# Tuning a minibinder against a Rhynchospora MATH domain

The target is a MATH domain-containing protein from the sedge Rhynchospora, possibly just one domain of it. The site spans several strands and their adjoining loops, mixing aromatic, polar and basic side chains.

Target sequence: MGANSNMKSKKKNNVWESFLRHFRSPAEPSSAEENVTSSAITVEEVTGSHVFNIDRYSVQKLNAKGRFLQSATFNVGGYDWHLMYYPNGDTRARNCCASIYLKCNAAHKVAAQWTYTVLNQKGTQLWKSCKSNIYTFNNTKCNSWGYSNFLNKWVFESGVRKDDCLVIKCTVTIVKESVQKCVL

The starting minibinder has 92 residues: MTKKEKLLELAKEALKVVKEMAKKTGYDDMKMYVQYQEDEDALEILVETEVEIDDDDIYELFDKIAKIYEDAGYYVLEGEGSFKKNVALQVQ

Folding the sequences together gives this model.
Amino acid sequence: MGANSNMKSKKKNNVWESFLRHFRSPAEPSSAEENVTSSAITVEEVTGSHVFNIDRYSVQKLNAKGRFLQSATFNVGGYDWHLMYYPNGDTRARNCCASIYLKCNAAHKVAAQWTYTVLNQKGTQLWKSCKSNIYTFNNTKCNSWGYSNFLNKWVFESGVRKDDCLVIKCTVTIVKESVQKCVL
Amino acid sequence: MTKKEKLLELAKEALKVVKEMAKKTGYDDMKMYVQYQEDEDALEILVETEVEIDDDDIYELFDKIAKIYEDAGYYVLEGEGSFKKNVALQVQ
């Protein structure tokens, strides 16, 4: 890059200073009619939770494998969701496991992550999943995500036995990417 | 060895399972993605294909990968989306 070669002469120190003033002449308007804009990508999160109380759990455990209980619809981020809980697992679950699925009722693409917390009736945490990755709920391709092997039925049985109630809290975070146009 | 290092090392064994499944089924486009979540100290494995994965193949894949991690003392959640082109395991 030879763009700086004309800056080296000491005998041309006034030329160098003139050169620098030309570049750093703040009073001069831009010689080009350049309209500079900018934009930024931002990530916004909206979080909501739903508590699914399953009373008479000993009765619900009589459901056949592949049968589910559906929660009420709940709203997070402007979208309707519900849970499907399989006390004896969906058809693919190991016999020792329950299954749970989160379903989005939206007609369009939604990016979300979730966490499940299993509680007793007093609100004591019996078990909690790690936060999921962000997954896309797409009404035309994939509108539910869940765990076929969610919980080993024996892990929480002692906690449920006292109240005959299983409490599942689902926390859903909607992850929205937005483009913000910034004024310079 | 840290939990992160052990989880990632075992992912090499999980990859062998995925490659064997791809060869057995002819799902040449079967891909495995591995993501370690620092804030959860947990690993997520996602397996994708361009075609819907048969139920028996999903079960075999889950069973073999889950066994690798369960034998090492980890808890495995085995998940899927409703379209069944994506299957995921969360290891904690």

All structures and changes in binding here come from computation, not experiment. Each trial mutates the incumbent, meaning the best design so far. Mutated residues belong to the binder, and their contact partners to the target.

## Trial 1: D55Q, G79F, G81I

D55, in helix 2, rests against target R92. In strand 3, G79 grazes target G146 to S148, and G81 grazes target C142, S144 and W145.

The calculation strongly disfavors this variant, and the starting design stays. No reliable pose emerges. Perhaps bulky side chains cannot fit where the glycines approach the target, though no mutation is isolated.

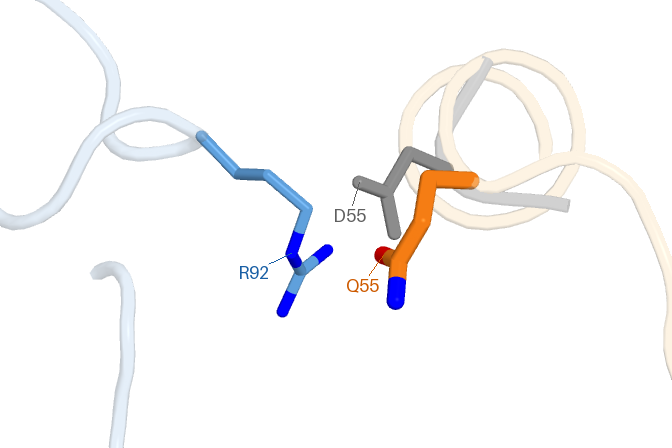
D55Q near target R92, overlaid on the incumbent's pose, with the old side chain gray, the new one orange and the target blue. These views use one predicted model apiece and draw its polar contacts as dashes; a bond that most other predictions lack is treated as absent in the text.

## Trial 2: E40D, E44D, S82T

Loop residue E40 lies against target C130 and K131. E44, in strand 2, touches target N133 and hydrogen-bonds to Y135, while loop residue S82 bonds to target N143 and S144.

Computed binding goes down, so the incumbent stands. The binder cannot be placed with confidence. Shorter acids may fall short of their partners, or threonine's methyl group may crowd the loop.

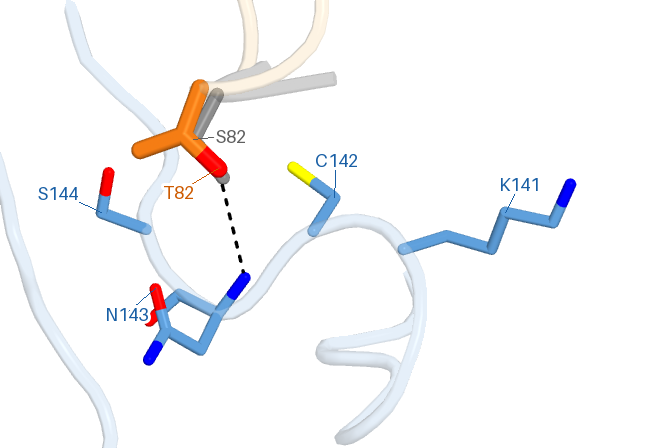
S82T beside target K141, C142, N143 and S144.

## Trial 3: Q37N, G81I, F83S

Q37, in strand 1, hydrogen-bonds to target N133 and the K131 backbone. G81 skims the surface around target W145, and loop residue F83 leans on target K141 and C142.

These mutations are expected to reduce affinity greatly and are dropped. The pose is again uncertain. Sharing G81I with trial 1 makes crowding there a suspect, without proving it.

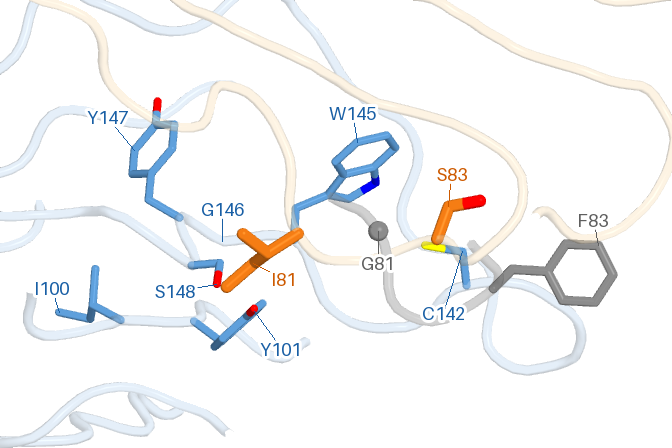
G81I and F83S overlaid on the incumbent's pose, near target Y101, C142 and W145.

## Trial 4: L46S, E80Y, F83G

L46, in strand 2, just reaches target Y135. E80, in strand 3, pairs its backbone with target G146 and forms a salt bridge with R92, but sits near the target's acidic D90. F83 contacts target K141 and C142.

The modelled interface improves greatly, and this becomes the incumbent. S46 hydrogen-bonds to target Y135, Y80 keeps the backbone pairing while packing against target R92 and S148, and G83 makes little contact. Relieving repulsion from target D90 plausibly helps, but the credit belongs to the set.

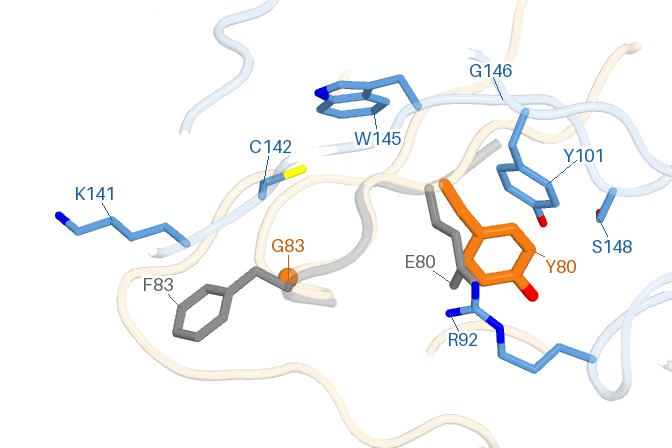
E80Y and F83G with target R92, K141, C142, G146 and S148.

## Trial 5: E44L, E78L, N86Y

E44 hydrogen-bonds to target Y135 and the N133 backbone. E78, in strand 3, forms a salt bridge with target R94 and backbone bonds to S148 and N149. N86, in strand 4, sits on target W145.

The set is disfavored by the calculation and discarded. L44 only touches target N133, L78 keeps backbone pairing without the salt bridge, and Y86 stays on target W145. Leucine packing probably cannot repay the lost polar interactions.

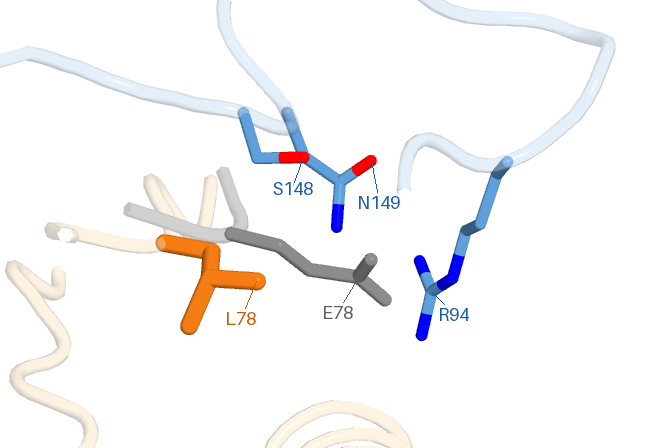
E78L alongside target R94, S148 and N149.

## Trial 6: S82Y, K84Q, Q90H

S82 bonds to target N143 and S144, and its loop neighbor K84 brushes target R92. Q90, in strand 4, hydrogen-bonds to target Y147 and the backbone of C130 and K131.

The modelled interface deteriorates, leaving the incumbent in place. In a shifted pose, Y82 hardly engages, Q84 meets target C142 and W145, and H90 meets target C130, S132 and Y147. The hydrogen bonds lost at binder positions 82 and 90 are a likely cost.

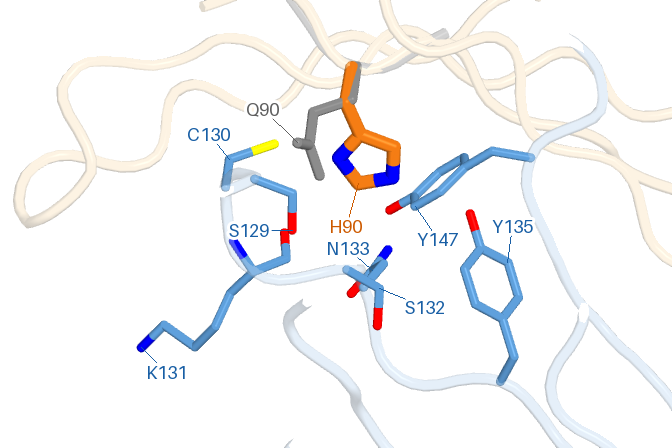
Q90H among target C130, K131, S132 and Y147.

## Trial 7: Y80P

Y80 lies against target R92 and S148, with its backbone bonded to target G146.

Computed binding goes down sharply, and tyrosine stays. The binder moves, bringing P80 against target W114, Y135, W145 and Y147 without the G146 bond. Proline lacks an amide hydrogen and restricts the backbone, so it probably disrupts strand pairing more than aromatic contacts can compensate.

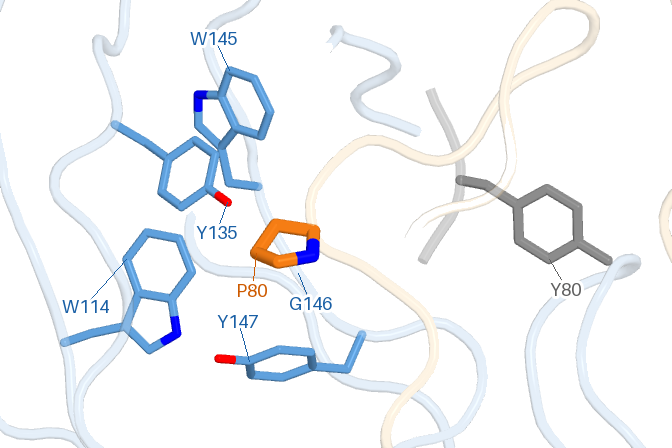
Y80P near target W114, Y135, W145, G146 and Y147, with the old binder overlaid on the new pose.

## Trial 8: D63Y, N86I, Q92D

D63, in helix 2, forms a salt bridge with target R94, and N86 touches target W145. Q92, ending strand 4, packs against target C130 and bonds to its backbone.

A large reduction in affinity is expected, so none is kept. Y63 has no stable partner, I86 remains on target W145, and D92 scarcely reaches target C130. Losing the salt bridge, the terminal hydrogen bond or both could be responsible.

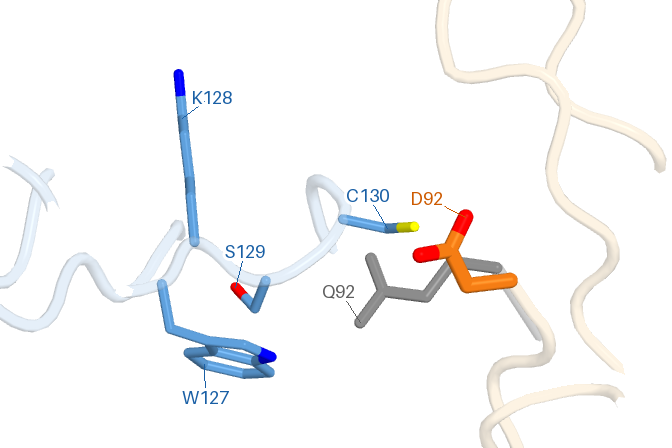
Q92D next to target W127, K128, S129 and C130.

## Trial 9: S46L, Y80P, G83F

S46 hydrogen-bonds to target Y135, Y80 pairs with target G146, and G83 lightly touches target K141 and C142. Positions 46 and 83 return to their starting residues.

This combination is heavily disfavored by the calculation and set aside. The pose changes, with P80 against the target's aromatics and its backbone bonded to Y135 instead of G146. Neither L46 nor F83 holds a contact. Given trial 7, proline alone could account for the result.

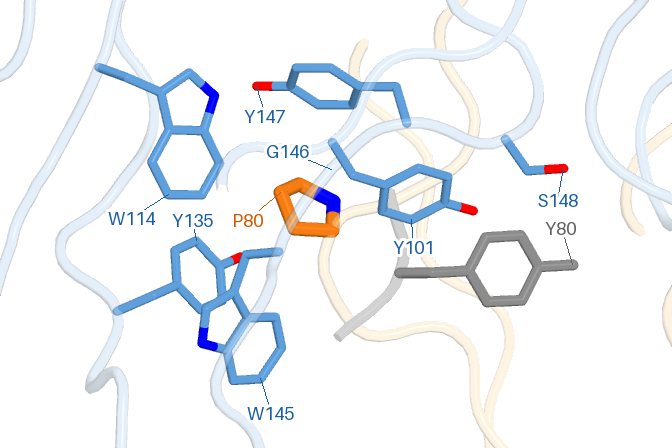
Y80P with target W114, Y135, W145 and Y147.

## Trial 10: Q37N, N86Q, Q90N

Q37 and Q90 both hydrogen-bond to the target K131 backbone, with Q90 also bonding to C130 and Y147. N86 rests on target W145.

Computed binding goes down, and the incumbent holds. Q86 still contacts target W145, but N37 and N90 lose their hydrogen bonds. Asparagine offers the same amide one carbon shorter, which suggests that reach matters here.

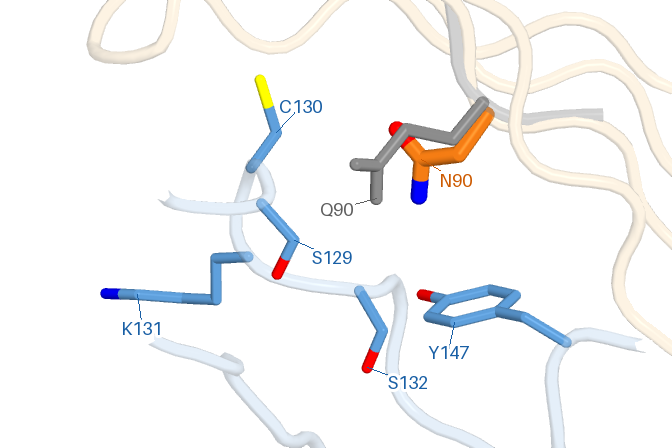
Q90N facing target C130, K131, S132 and Y147.

## Trial 11: Q35M, L77H, G81A

Q35, in strand 1, touches target N133. L77, in strand 3, nestles against target W127, Y147 and N149, while G81 grazes target C142, S144 and W145.

The calculation disfavors this set by a wide margin, and it is dropped. With no dependable pose, contacts cannot explain why. Polar histidine may suit the aromatic patch poorly, or even alanine may crowd position 81.

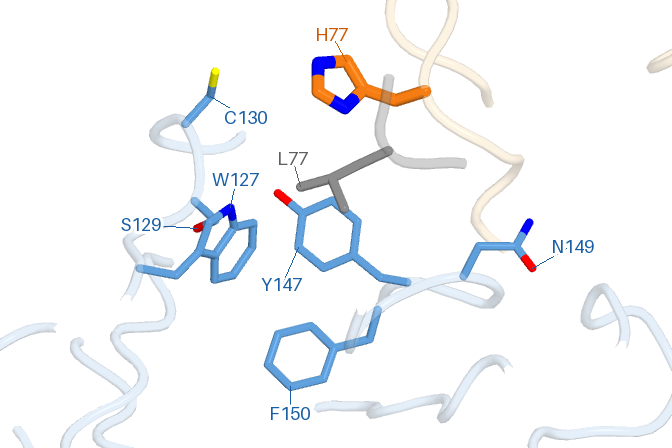
L77H near target W127, Y147, N149 and F150.

## Trial 12: E78D

E78 reaches target R94 with its carboxylate while its backbone bonds to target S148 and N149.

This conservative mutation is expected to reduce affinity substantially, so glutamate stays. D78 retains backbone pairing and hydrogen-bonds to target N149, but the salt bridge disappears. The charge is unchanged, so the extra length of glutamate seems to be what counts.

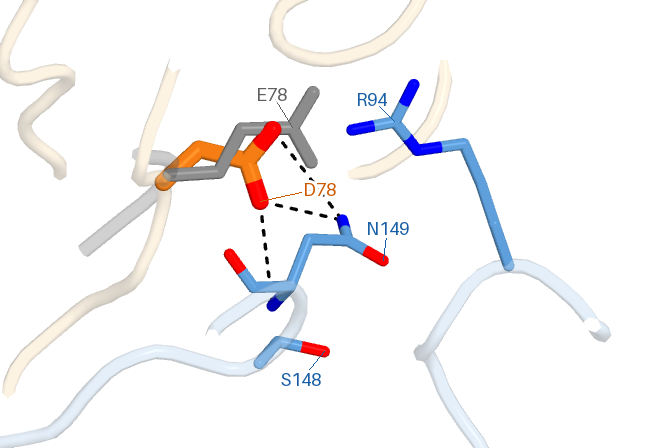
E78D with target R94, S148 and N149.

## Trial 13: Q35N

In the incumbent, Q35 lies against target N133 without hydrogen-bonding to it.

Computed binding goes up, making this the new incumbent. N35 keeps the packing and adds a hydrogen bond to target N133, although binder Q90 loses its bond to target Y147. The shorter amide probably fits this distance better and has less flexibility to give up.

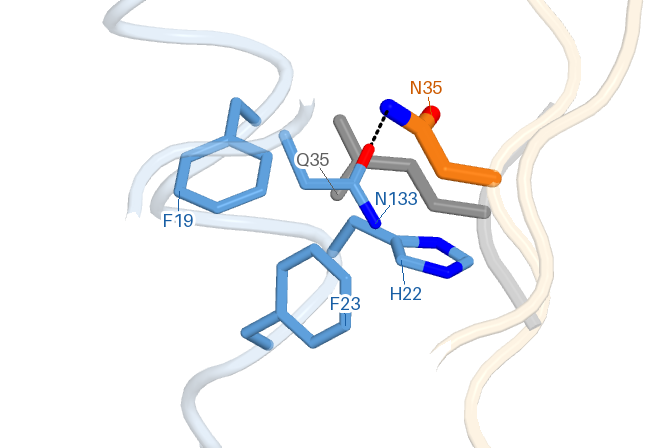
Q35N beside target N133, with target F19, H22 and F23 also drawn.

## Trial 14: S46L, Y80P, G83T

S46 now only brushes target N133 and Y135, and Y80 holds just its backbone bond to target G146. G83 skims target K141 and C142.

The modelled interface deteriorates badly, and the incumbent remains. The binder repositions: L46 has no lasting contact, T83 grazes target R92, and P80 trades the G146 bond for target W114, Y135 and Y147. Broken strand pairing is again the likeliest cause.

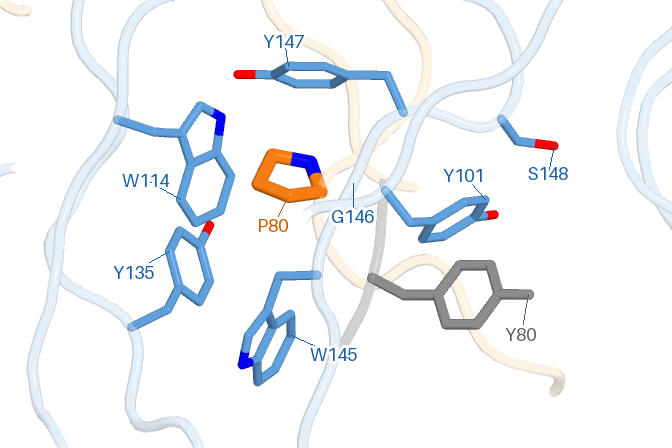
Y80P amid target W114, Y135, G146 and Y147.

## Trial 15: Y33L, E44T, S82N

Y33, in strand 1, has no consistent target contact. E44 touches target S132 and bonds to N133 and Y135, while S82 bonds to target N143 and S144.

The variant is disfavored by the calculation and not kept. L33 stays off the interface and N82 preserves much of serine's bonding, but T44 merely touches target N133. That points toward position 44, though effects from the other mutations remain possible.

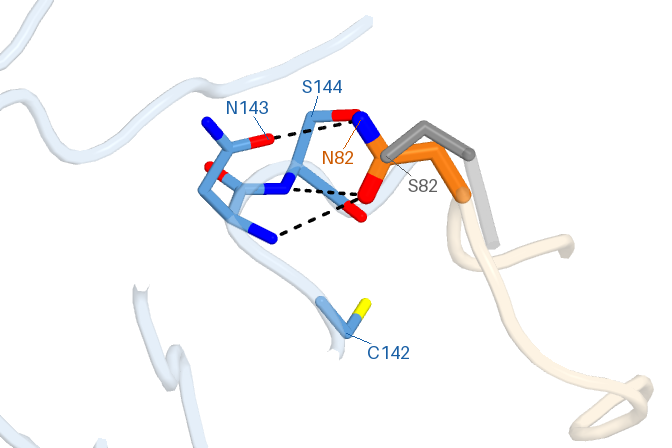
S82N against target C142, N143 and S144.

## Trial 16: E44W, L77I, S82M

E44 bonds to target N133 and Y135, L77 contacts target W127, Y147 and F150, and S82 bonds to target N143 and S144.

Computed binding goes down steeply, so the incumbent is unchanged. W44 adds contact with target Y147 but loses the N133 backbone bond, and I77 no longer reaches target F150. M82 gains target Y101 while giving up the N143 bonds. Added bulk appears a poor substitute for these specific contacts.

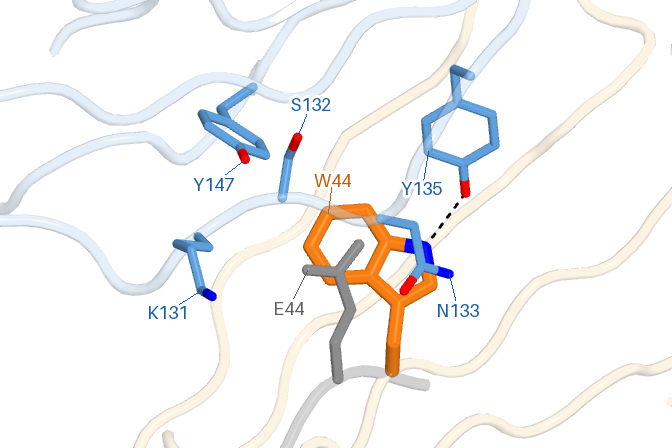
E44W among target S132, N133, Y135 and Y147.

## Trial 17: Y80P

Y80 pairs its backbone with target G146, and this time it is mutated alone in the design carrying N35.

The calculation strongly disfavors proline, and tyrosine is retained. P80 meets target W114, Y135 and Y147, but the G146 bond vanishes and binder E44 loses contacts with target S132 and N133. This supports the idea that position 80 needs a backbone able to pair.

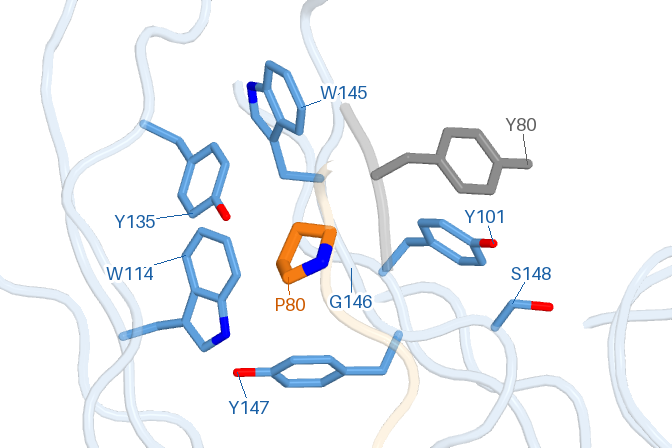
Y80P beside target W114, Y135, W145, G146 and Y147.

## Trial 18: E78H, G81V, N86D

E78 forms its salt bridge with target R94, G81 lightly contacts target C142, S144 and W145, and N86 rests on target W145.

The modelled interface deteriorates severely, and the set is rejected. H78 bonds to target S148 and N149 but lacks the salt bridge. V81 presses on target C142 and W145, while D86 disengages. Trial 12 makes the missing bridge a plausible cause, though all three mutations may contribute.

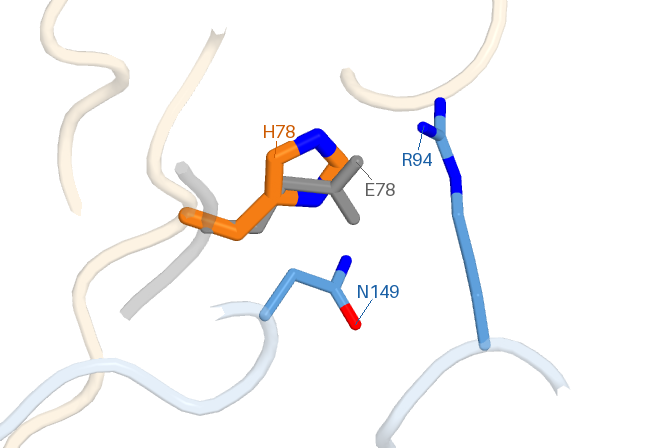
E78H near target R94 and N149.

## The final design and what this target wants

The best design is the one from trial 13, which carries Q35N, L46S, E80Y and F83G. Its modelled interface is confident, and its predicted binding is far better than the starting design's.

Final sequence: MTKKEKLLELAKEALKVVKEMAKKTGYDDMKMYVNYQEDEDALEISVETEVEIDDDDIYELFDKIAKIYEDAGYYVLEGYGSGKKNVALQVQ

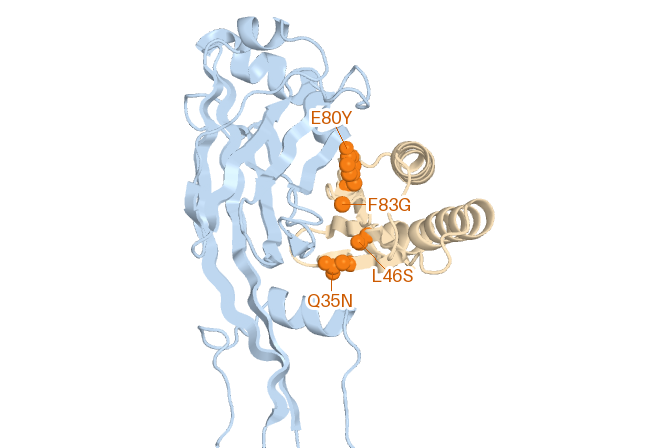
The final complex, with the target pale blue, the binder pale orange and side chains that differ from the start as orange spheres.

The predictions favor a binder strand that pairs with the target backbone from S144 to N152, through binder Y75, E78, Y80 and the following loop residue S82. Along it, they favor leucine at 77 against target W127, Y147 and F150, and glutamate at 78 to reach target R94. Tyrosine at 80 is favored as part of a set with small residues at 46 and 83. Glycine at 81 and a small hydrogen-bonding residue at 82 also look preferable, although both positions change only in combinations.

Beside that strand, the models favor polar side chains of matched length: asparagine at 35 for target N133, glutamate at 44 for target N133 and Y135, and glutamines at 37, 90 and 92 for the target backbone between K128 and K131. Binder N86 and A88 cover target W145, while the helix acids D56 and E70 meet target R92 and R94.

The clearest things to avoid, by these predictions, are proline at 80 and aspartate at 78. Grouped mutations also caution against bulk at 79 or 81, and against trading well-placed hydrogen bonds for hydrophobic contact.